# Side-chain substitutions in a nanobody designed against FlhE

The target is the flagellar protein FlhE from Gammaproteobacteria.

Target sequence: MKKIVKLTTWAAAVLLAQASLAATTDSWTSNKLAPNVVIAQTENSNFYTTPISVPKGALITTVSWDVGLYDNGAAGQFFTVCYARRYTTSYDICYDLTNMRVGSTTLFKGLDAKGQFKITGVLSGGTYPVYPRHRNTITVEYQY

Starting nanobody (both chains are numbered sequentially): EVQLVESGGGLVQAGGSLRLSCVASGITIRYSIMAWYRQPPGNERDWVATILQETTKYADSVKGRFTVSRDNAKNTLYLQMNSLEPEDTATYYCWDSFAKIWGQGTLVTVSS

All structures, and all judgments of whether a substitution strengthens, weakens or maintains binding, are computed rather than measured.

## Design 1: Y31→F, L52→F and T56→I

Combining Y31→F in CDR1 with L52→F and T56→I in CDR2 is expected to reduce affinity sharply. Binder Y31 rests against target D92, I93 and C94, whereas phenylalanine, lacking only the hydroxyl, makes no lasting contact. Binder F52 keeps the leucine's partners, target F78, T80 and D96, and I56 loses the threonine's marginal contact with F78. No single substitution can be blamed, and the starting sequence remains the working design.

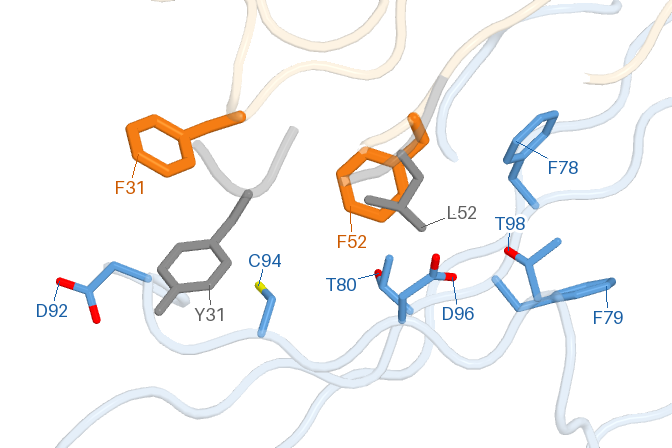
Binder L52→F and Y31→F near target F78, T80, D96, D92 and C94, with old side chains gray, new ones orange and target residues blue. Here and below, any dashes link polar atoms that lie close in one sampled model; the discussion ignores those that don't recur across predictions.

## Design 2: A35→L, T50→V and Q53→W

With A35→L in CDR1 and T50→V and Q53→W in CDR2, predicted affinity decreases greatly. Originally, binder A35 grazes target Q41, T50 lies against target F78, and Q53 brushes target C94 and D96. Added bulk or the missing threonine hydroxyl could be responsible, but the variant cannot be placed reliably on the target.

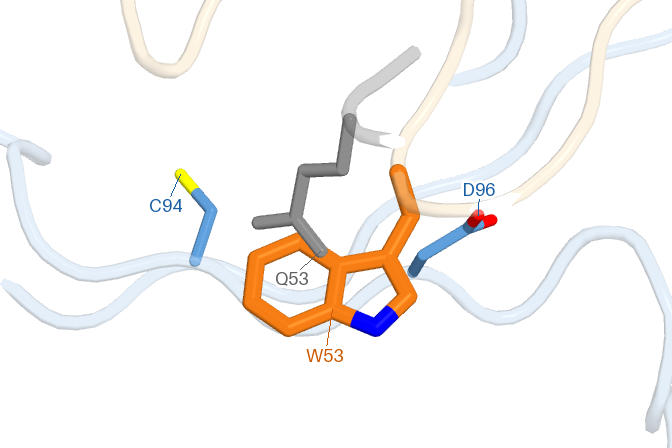
Binder Q53→W beside target C94 and D96, overlaid on the earlier pose.

## Design 3: Y31→L

Y31→L alone is predicted to destabilize the complex severely. Once the tyrosine lying against target D92, I93 and C94 is gone, no dependable binding geometry emerges. A branched hydrocarbon appears to be a poor replacement for a ring with a polar tip at this partly acidic patch.

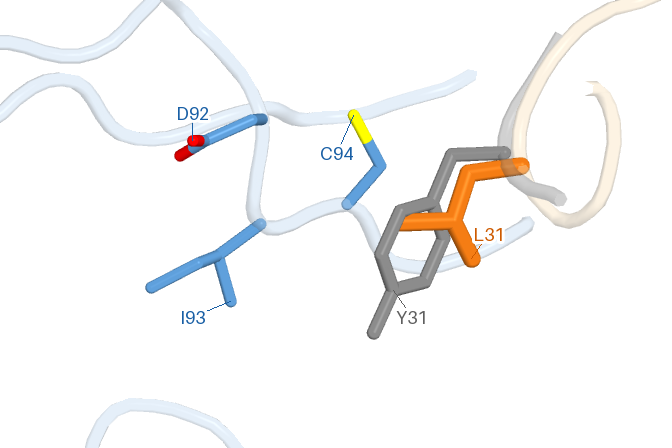
Binder Y31→L with target D92, I93 and C94.

## Design 4: Y31→K and F98→I

Pairing Y31→K with F98→I in CDR3 is predicted to be harmful. Binder K31 trades the tyrosine's packing for a hydrogen bond to the backbone of target D92. Binder F98 skims target E43, Y91 and C94, while isoleucine skims only E43. Elsewhere, binder T50 gains a hydrogen bond to target Q41, but binder I33, L52 and T55 lose contact with target F78, T80 and N99, respectively.

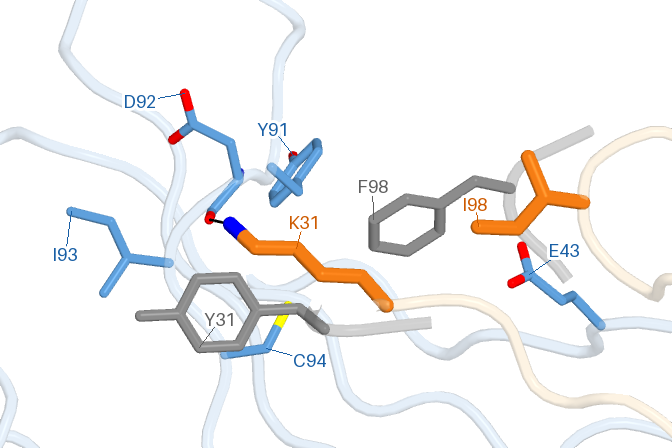
Binder Y31→K and F98→I near target E43, Y91, D92 and C94.

## Design 5: Y31→K

On its own, Y31→K is expected to reduce affinity. The lysine forms no persistent contact, despite the opposite charge of nearby target D92. Binder I33, L52 and T55 suffer the same losses as in design 4, suggesting that the tyrosine helps position neighboring parts of this interface.

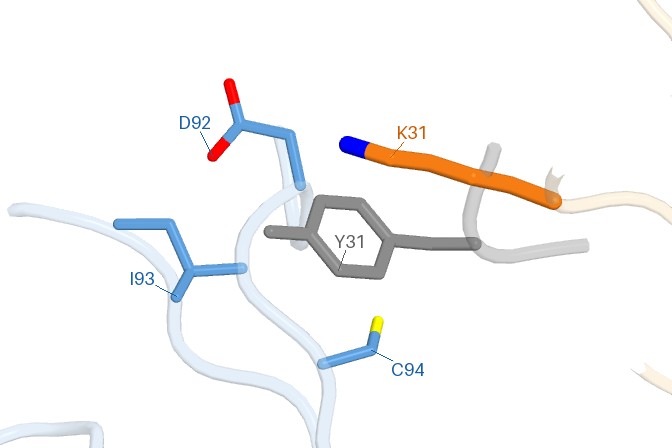
Binder Y31→K beside target D92, I93 and C94.

## Design 6: S97→Y

Predicted affinity increases with S97→Y in CDR3. Binder S97 sits against target E43, whereas tyrosine lies along target Q41 and V122 and hydrogen-bonds to target S124. Its ring and hydroxyl plausibly suit this mixture of nonpolar and polar surface. Binder F98 also settles against target E43 and C82, and binder Q53 bonds to the backbone of target C94, although binder Y37 loses its hydrogen bond to Q41 and W95 leaves V122. This becomes the working design.

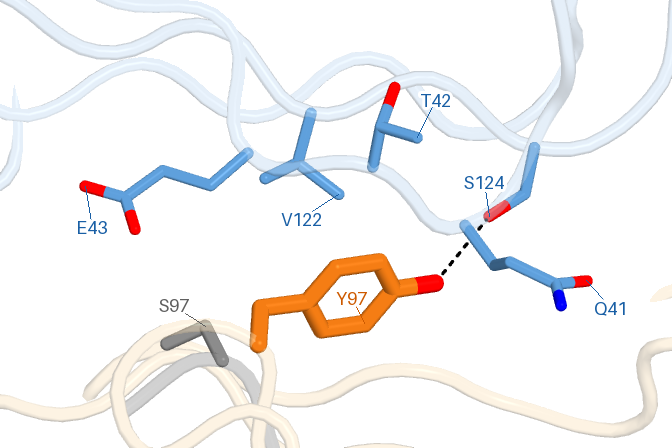
Binder S97→Y among target Q41, E43, V122 and S124.

## Design 7: Y31→A and I51→F

Y31→A together with I51→F in CDR2 is predicted to be very harmful. Alanine removes the ring resting on target D92, I93 and C94, and phenylalanine enlarges a residue that only grazes target F78. The resulting binding mode is too uncertain to separate their effects.

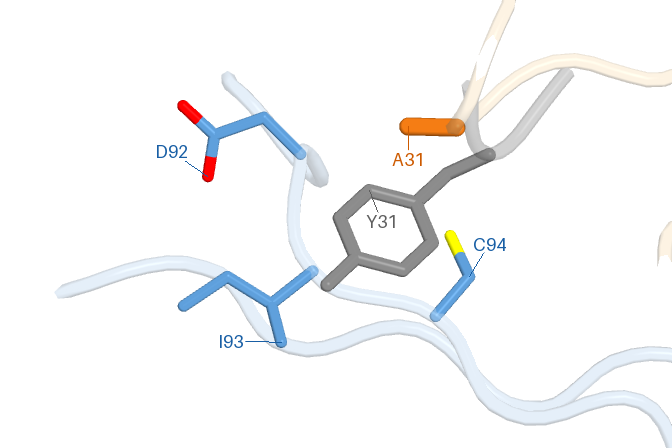
Binder Y31→A near target D92, I93 and C94, superimposed on the earlier pose.

## Design 8: T56→V and Y97→S

Introducing T56→V and the reversion Y97→S causes a large decrease in predicted affinity. Binder V56 brushes target F78 just as threonine does. Binder S97 returns to target E43, giving up Q41, V122 and S124, and the contacts that binder Q53 and F98 gained in design 6 disappear. The reversion probably contributes, though the valine may too.

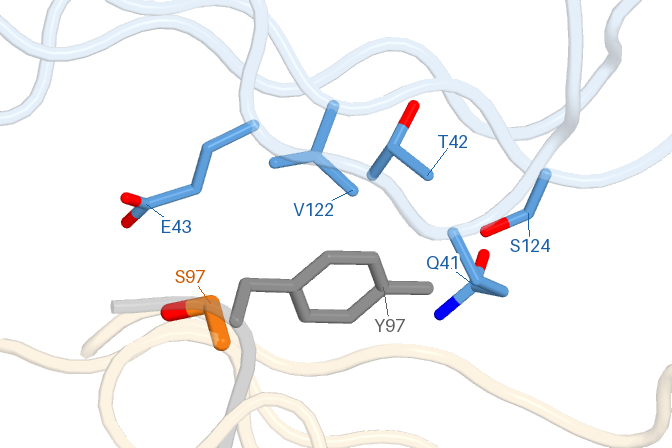
Binder Y97→S with target Q41, E43, V122 and S124.

## Design 9: Y31→K

Y31→K, now in the presence of binder Y97, is predicted to destabilize the complex. A hydrogen bond to the backbone of target D92 replaces the ring's packing. Binder T50 gains a bond to target S124, but binder Q53, T55 and F98 lose contacts with target C94, N99 and C82, respectively. The new bonds apparently fail to compensate, and design 6 remains the working design.

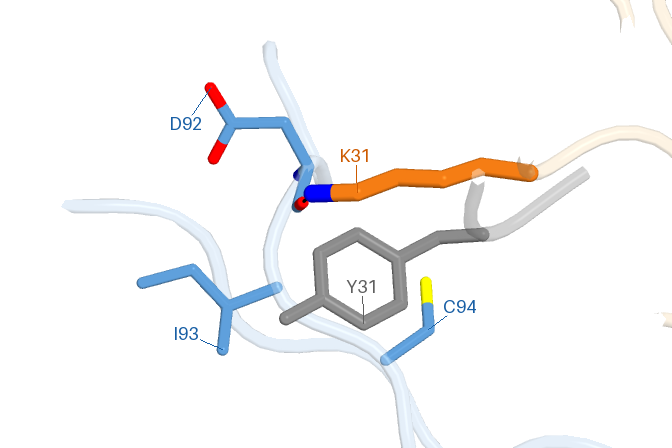
Binder Y31→K next to target D92, I93 and C94.

## Design 10: Y31→K, T56→A and F98→I

The combination of Y31→K, T56→A and F98→I is expected to enhance affinity. All three positions lose contact: binder K31 only grazes target D92, A56 leaves target F78, and I98 merely brushes target E43, where phenylalanine engages E43, T80, C82 and T120.

The gains lie elsewhere. Binder Y37 and T50 hydrogen-bond to target Q41 and S124, respectively, and binder W47 reaches target G125, although binder Q53 and T55 lose their bonds to target C94 and D96. Comparison with design 9 suggests that trimming position 56, position 98 or both lets the nanobody seat differently. All three substitutions pass into the working design.

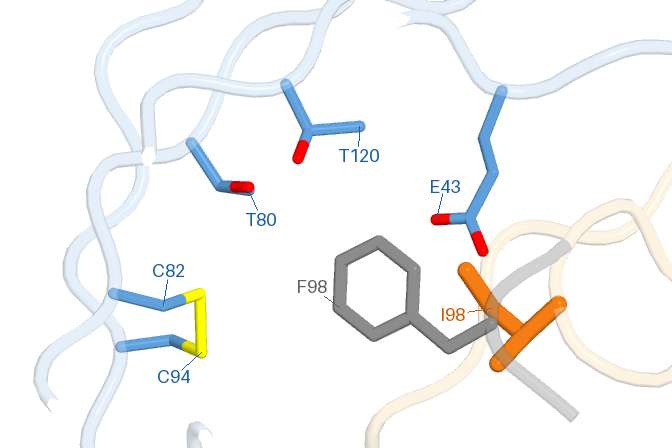
Binder F98→I near target E43, T80, C82 and T120.

## Design 11: L52→I, T55→G and Y97→F

Predicted affinity falls steeply with L52→I and T55→G in CDR2 plus Y97→F. In the working design, binder L52 contacts target F78 and D96, and T55 touches F78 and bonds to target N99. Binder Y97 hydrogen-bonds to target S124 and the L123 backbone. The substitutions remove two hydroxyls and reshape the leucine, but no trustworthy complex is obtained to show which matters.

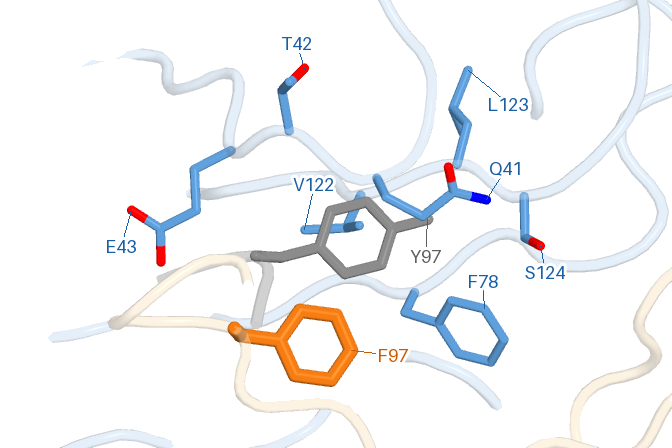
Binder Y97→F with target Q41, V122, L123 and S124.

## Design 12: Y97→S

Y97→S alone is expected to reduce affinity. Serine hydrogen-bonds to target Q41, including its backbone, but forfeits the tyrosine's packing against Q41 and V122 and its bonds to L123 and S124. Binder T50 also bonds to Q41, while binder Y37 loses its bond and W102 its packing there. In this setting, the small polar residue seems unable to make up for the ring.

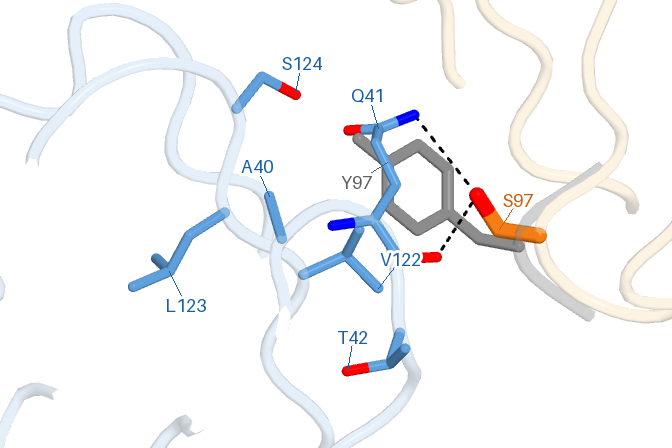
Binder Y97→S among target Q41, V122, L123 and S124.

## Design 13: L52→M and K57→S

Together, the CDR2 substitutions L52→M and K57→S are predicted to destabilize the complex greatly. Binder L52 and K57 both lean on target F78, with leucine also reaching D96 and lysine G76. A more flexible residue at 52 and a shorter one at 57 may cover this aromatic ring poorly, though the variant's position is unresolved.

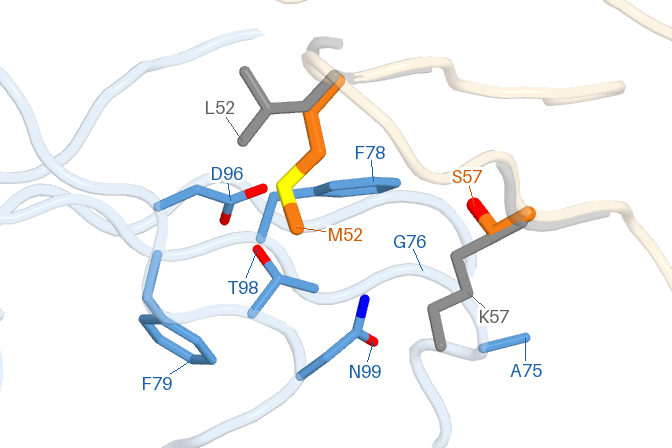
Binder L52→M and K57→S around target G76, F78 and D96, overlaid on the earlier pose.

## Design 14: W95→V

W95→V at the base of CDR3 is predicted to be strongly harmful. Binder W95 presses against target Q41, which valine scarcely reaches. Binder W47 loses target G125, while binder K57 takes over from T55 in bonding to target N99. With tyrosine at 97, the loss of the broad indole surface apparently goes uncompensated.

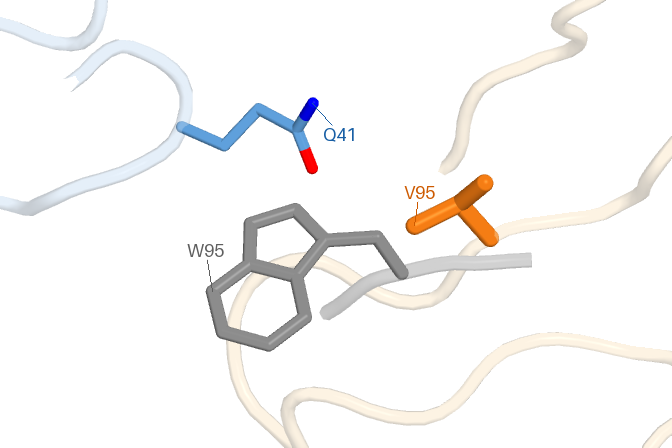
Binder W95→V beside target Q41.

## Design 15: K57→M

Predicted affinity decreases sharply with K57→M. Binder K57 lies across target G76 and F78, and methionine could offer similar nonpolar packing, yet it yields no reliable arrangement. The lysine's charged tip may matter, but its contacts in the working design do not explain the result.

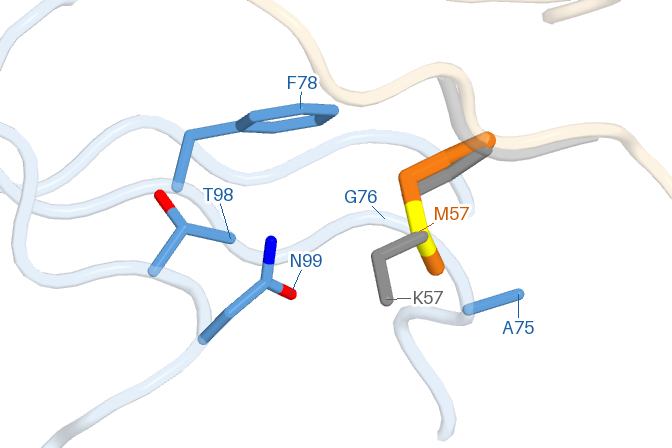
Binder K57→M near target G76 and F78, superimposed on the earlier pose.

## Design 16: Y97→E

Y97→E is expected to reduce affinity substantially. The tyrosine's contacts with target Q41, V122, L123 and S124 give way to an ill-defined complex. A carboxylate is plausibly unwelcome beside nonpolar V122 and may be repelled by target E43.

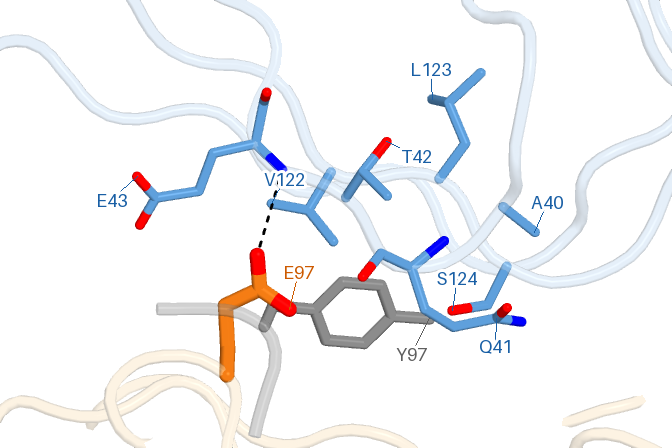
Binder Y97→E with target Q41, E43, V122 and S124.

## Design 17: I33→F and I51→Y

Placing I33→F in CDR1 and I51→Y in CDR2 is predicted to destabilize the complex severely. Binder I33 rests on target V122, and I51 lightly brushes target F78. Either ring might crowd the interface or distort its loop, but the variant cannot be positioned well enough to tell. Design 10 stays the working design.

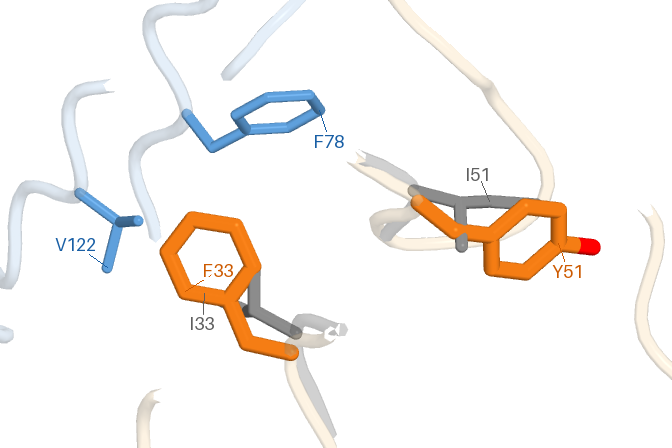
Binder I33→F and I51→Y near target V122 and F78, overlaid on the earlier pose.

## Design 18: W95→V and Y97→S

Applied together, W95→V and Y97→S are predicted to be helpful. Binder V95 makes only slight contact with target Q41, unlike tryptophan. Binder S97 loses the tyrosine's bonds to target L123 and S124, but hydrogen-bonds to Q41 and keeps the packing against Q41 and V122. Binder A35 now lies against Q41, T50 bonds to it, and L52 regains target T80, while binder W102 leaves Q41.

Each substitution alone lowers predicted affinity (designs 12 and 14), so the benefit belongs to the pair. Shrinking both side chains may let Q41 settle closer to binder A35 and T50. Both are carried forward.

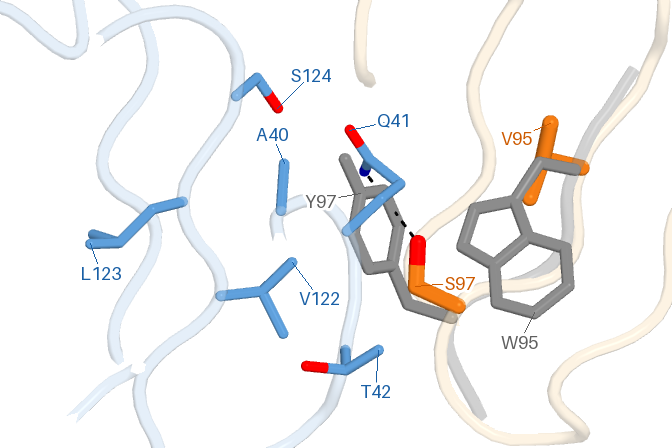
Binder Y97→S and W95→V with target Q41, V122, L123 and S124.

## The resulting design

Design 18 is the best overall, with a confidently modelled interface and much higher predicted affinity than the starting nanobody. It carries Y31→K, T56→A, W95→V and F98→I, with position 97 back at its original serine.

Final sequence: EVQLVESGGGLVQAGGSLRLSCVASGITIRKSIMAWYRQPPGNERDWVATILQETAKYADSVKGRFTVSRDNAKNTLYLQMNSLEPEDTATYYCVDSIAKIWGQGTLVTVSS

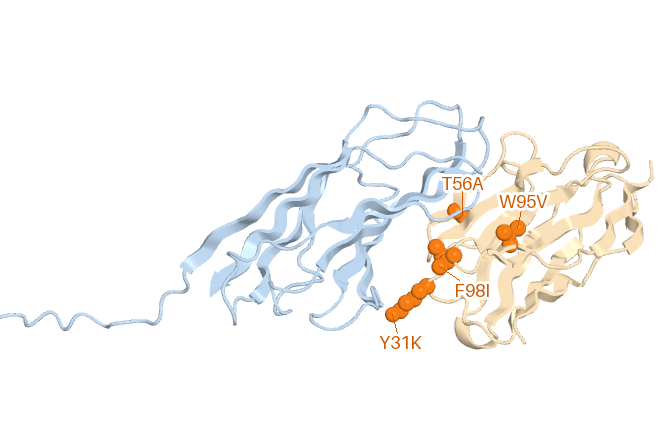
The final complex, with the target pale blue, the binder pale orange and side chains that differ from the start as orange spheres.

## What the predictions favor against FlhE

The predictions favor a binder that surrounds target Q41 with hydrogen-bonding partners and covers target F78 and V122 with moderately sized side chains. Hydroxyls on binder Y37, T50 and S97 engage Q41, with small A35 alongside, and T50 also bonds to target S124. Binder I33, T50, L52 and the long chain of K57 cover F78, while I33 and S97 meet V122. Framework W47 provides a flat surface for target A75, G76 and S124. At the edges, binder T55 bonds to target D96, K31 bonds to the target D92 backbone, and I98 rests on target E43.

Binder positions 95 and 97 are best chosen together. Valine with serine is favored over tryptophan with tyrosine, and either mixed pairing fares worse than both. Lysine at 31 is likewise conditional, appearing in improved designs only alongside A56 and I98.

The predictions argue against leucine at binder position 31, methionine at 57 and glutamate at 97. Combinations that enlarge positions 33, 35, 51 or 53, or alter L52, also fare poorly, although none of those substitutions is tested alone.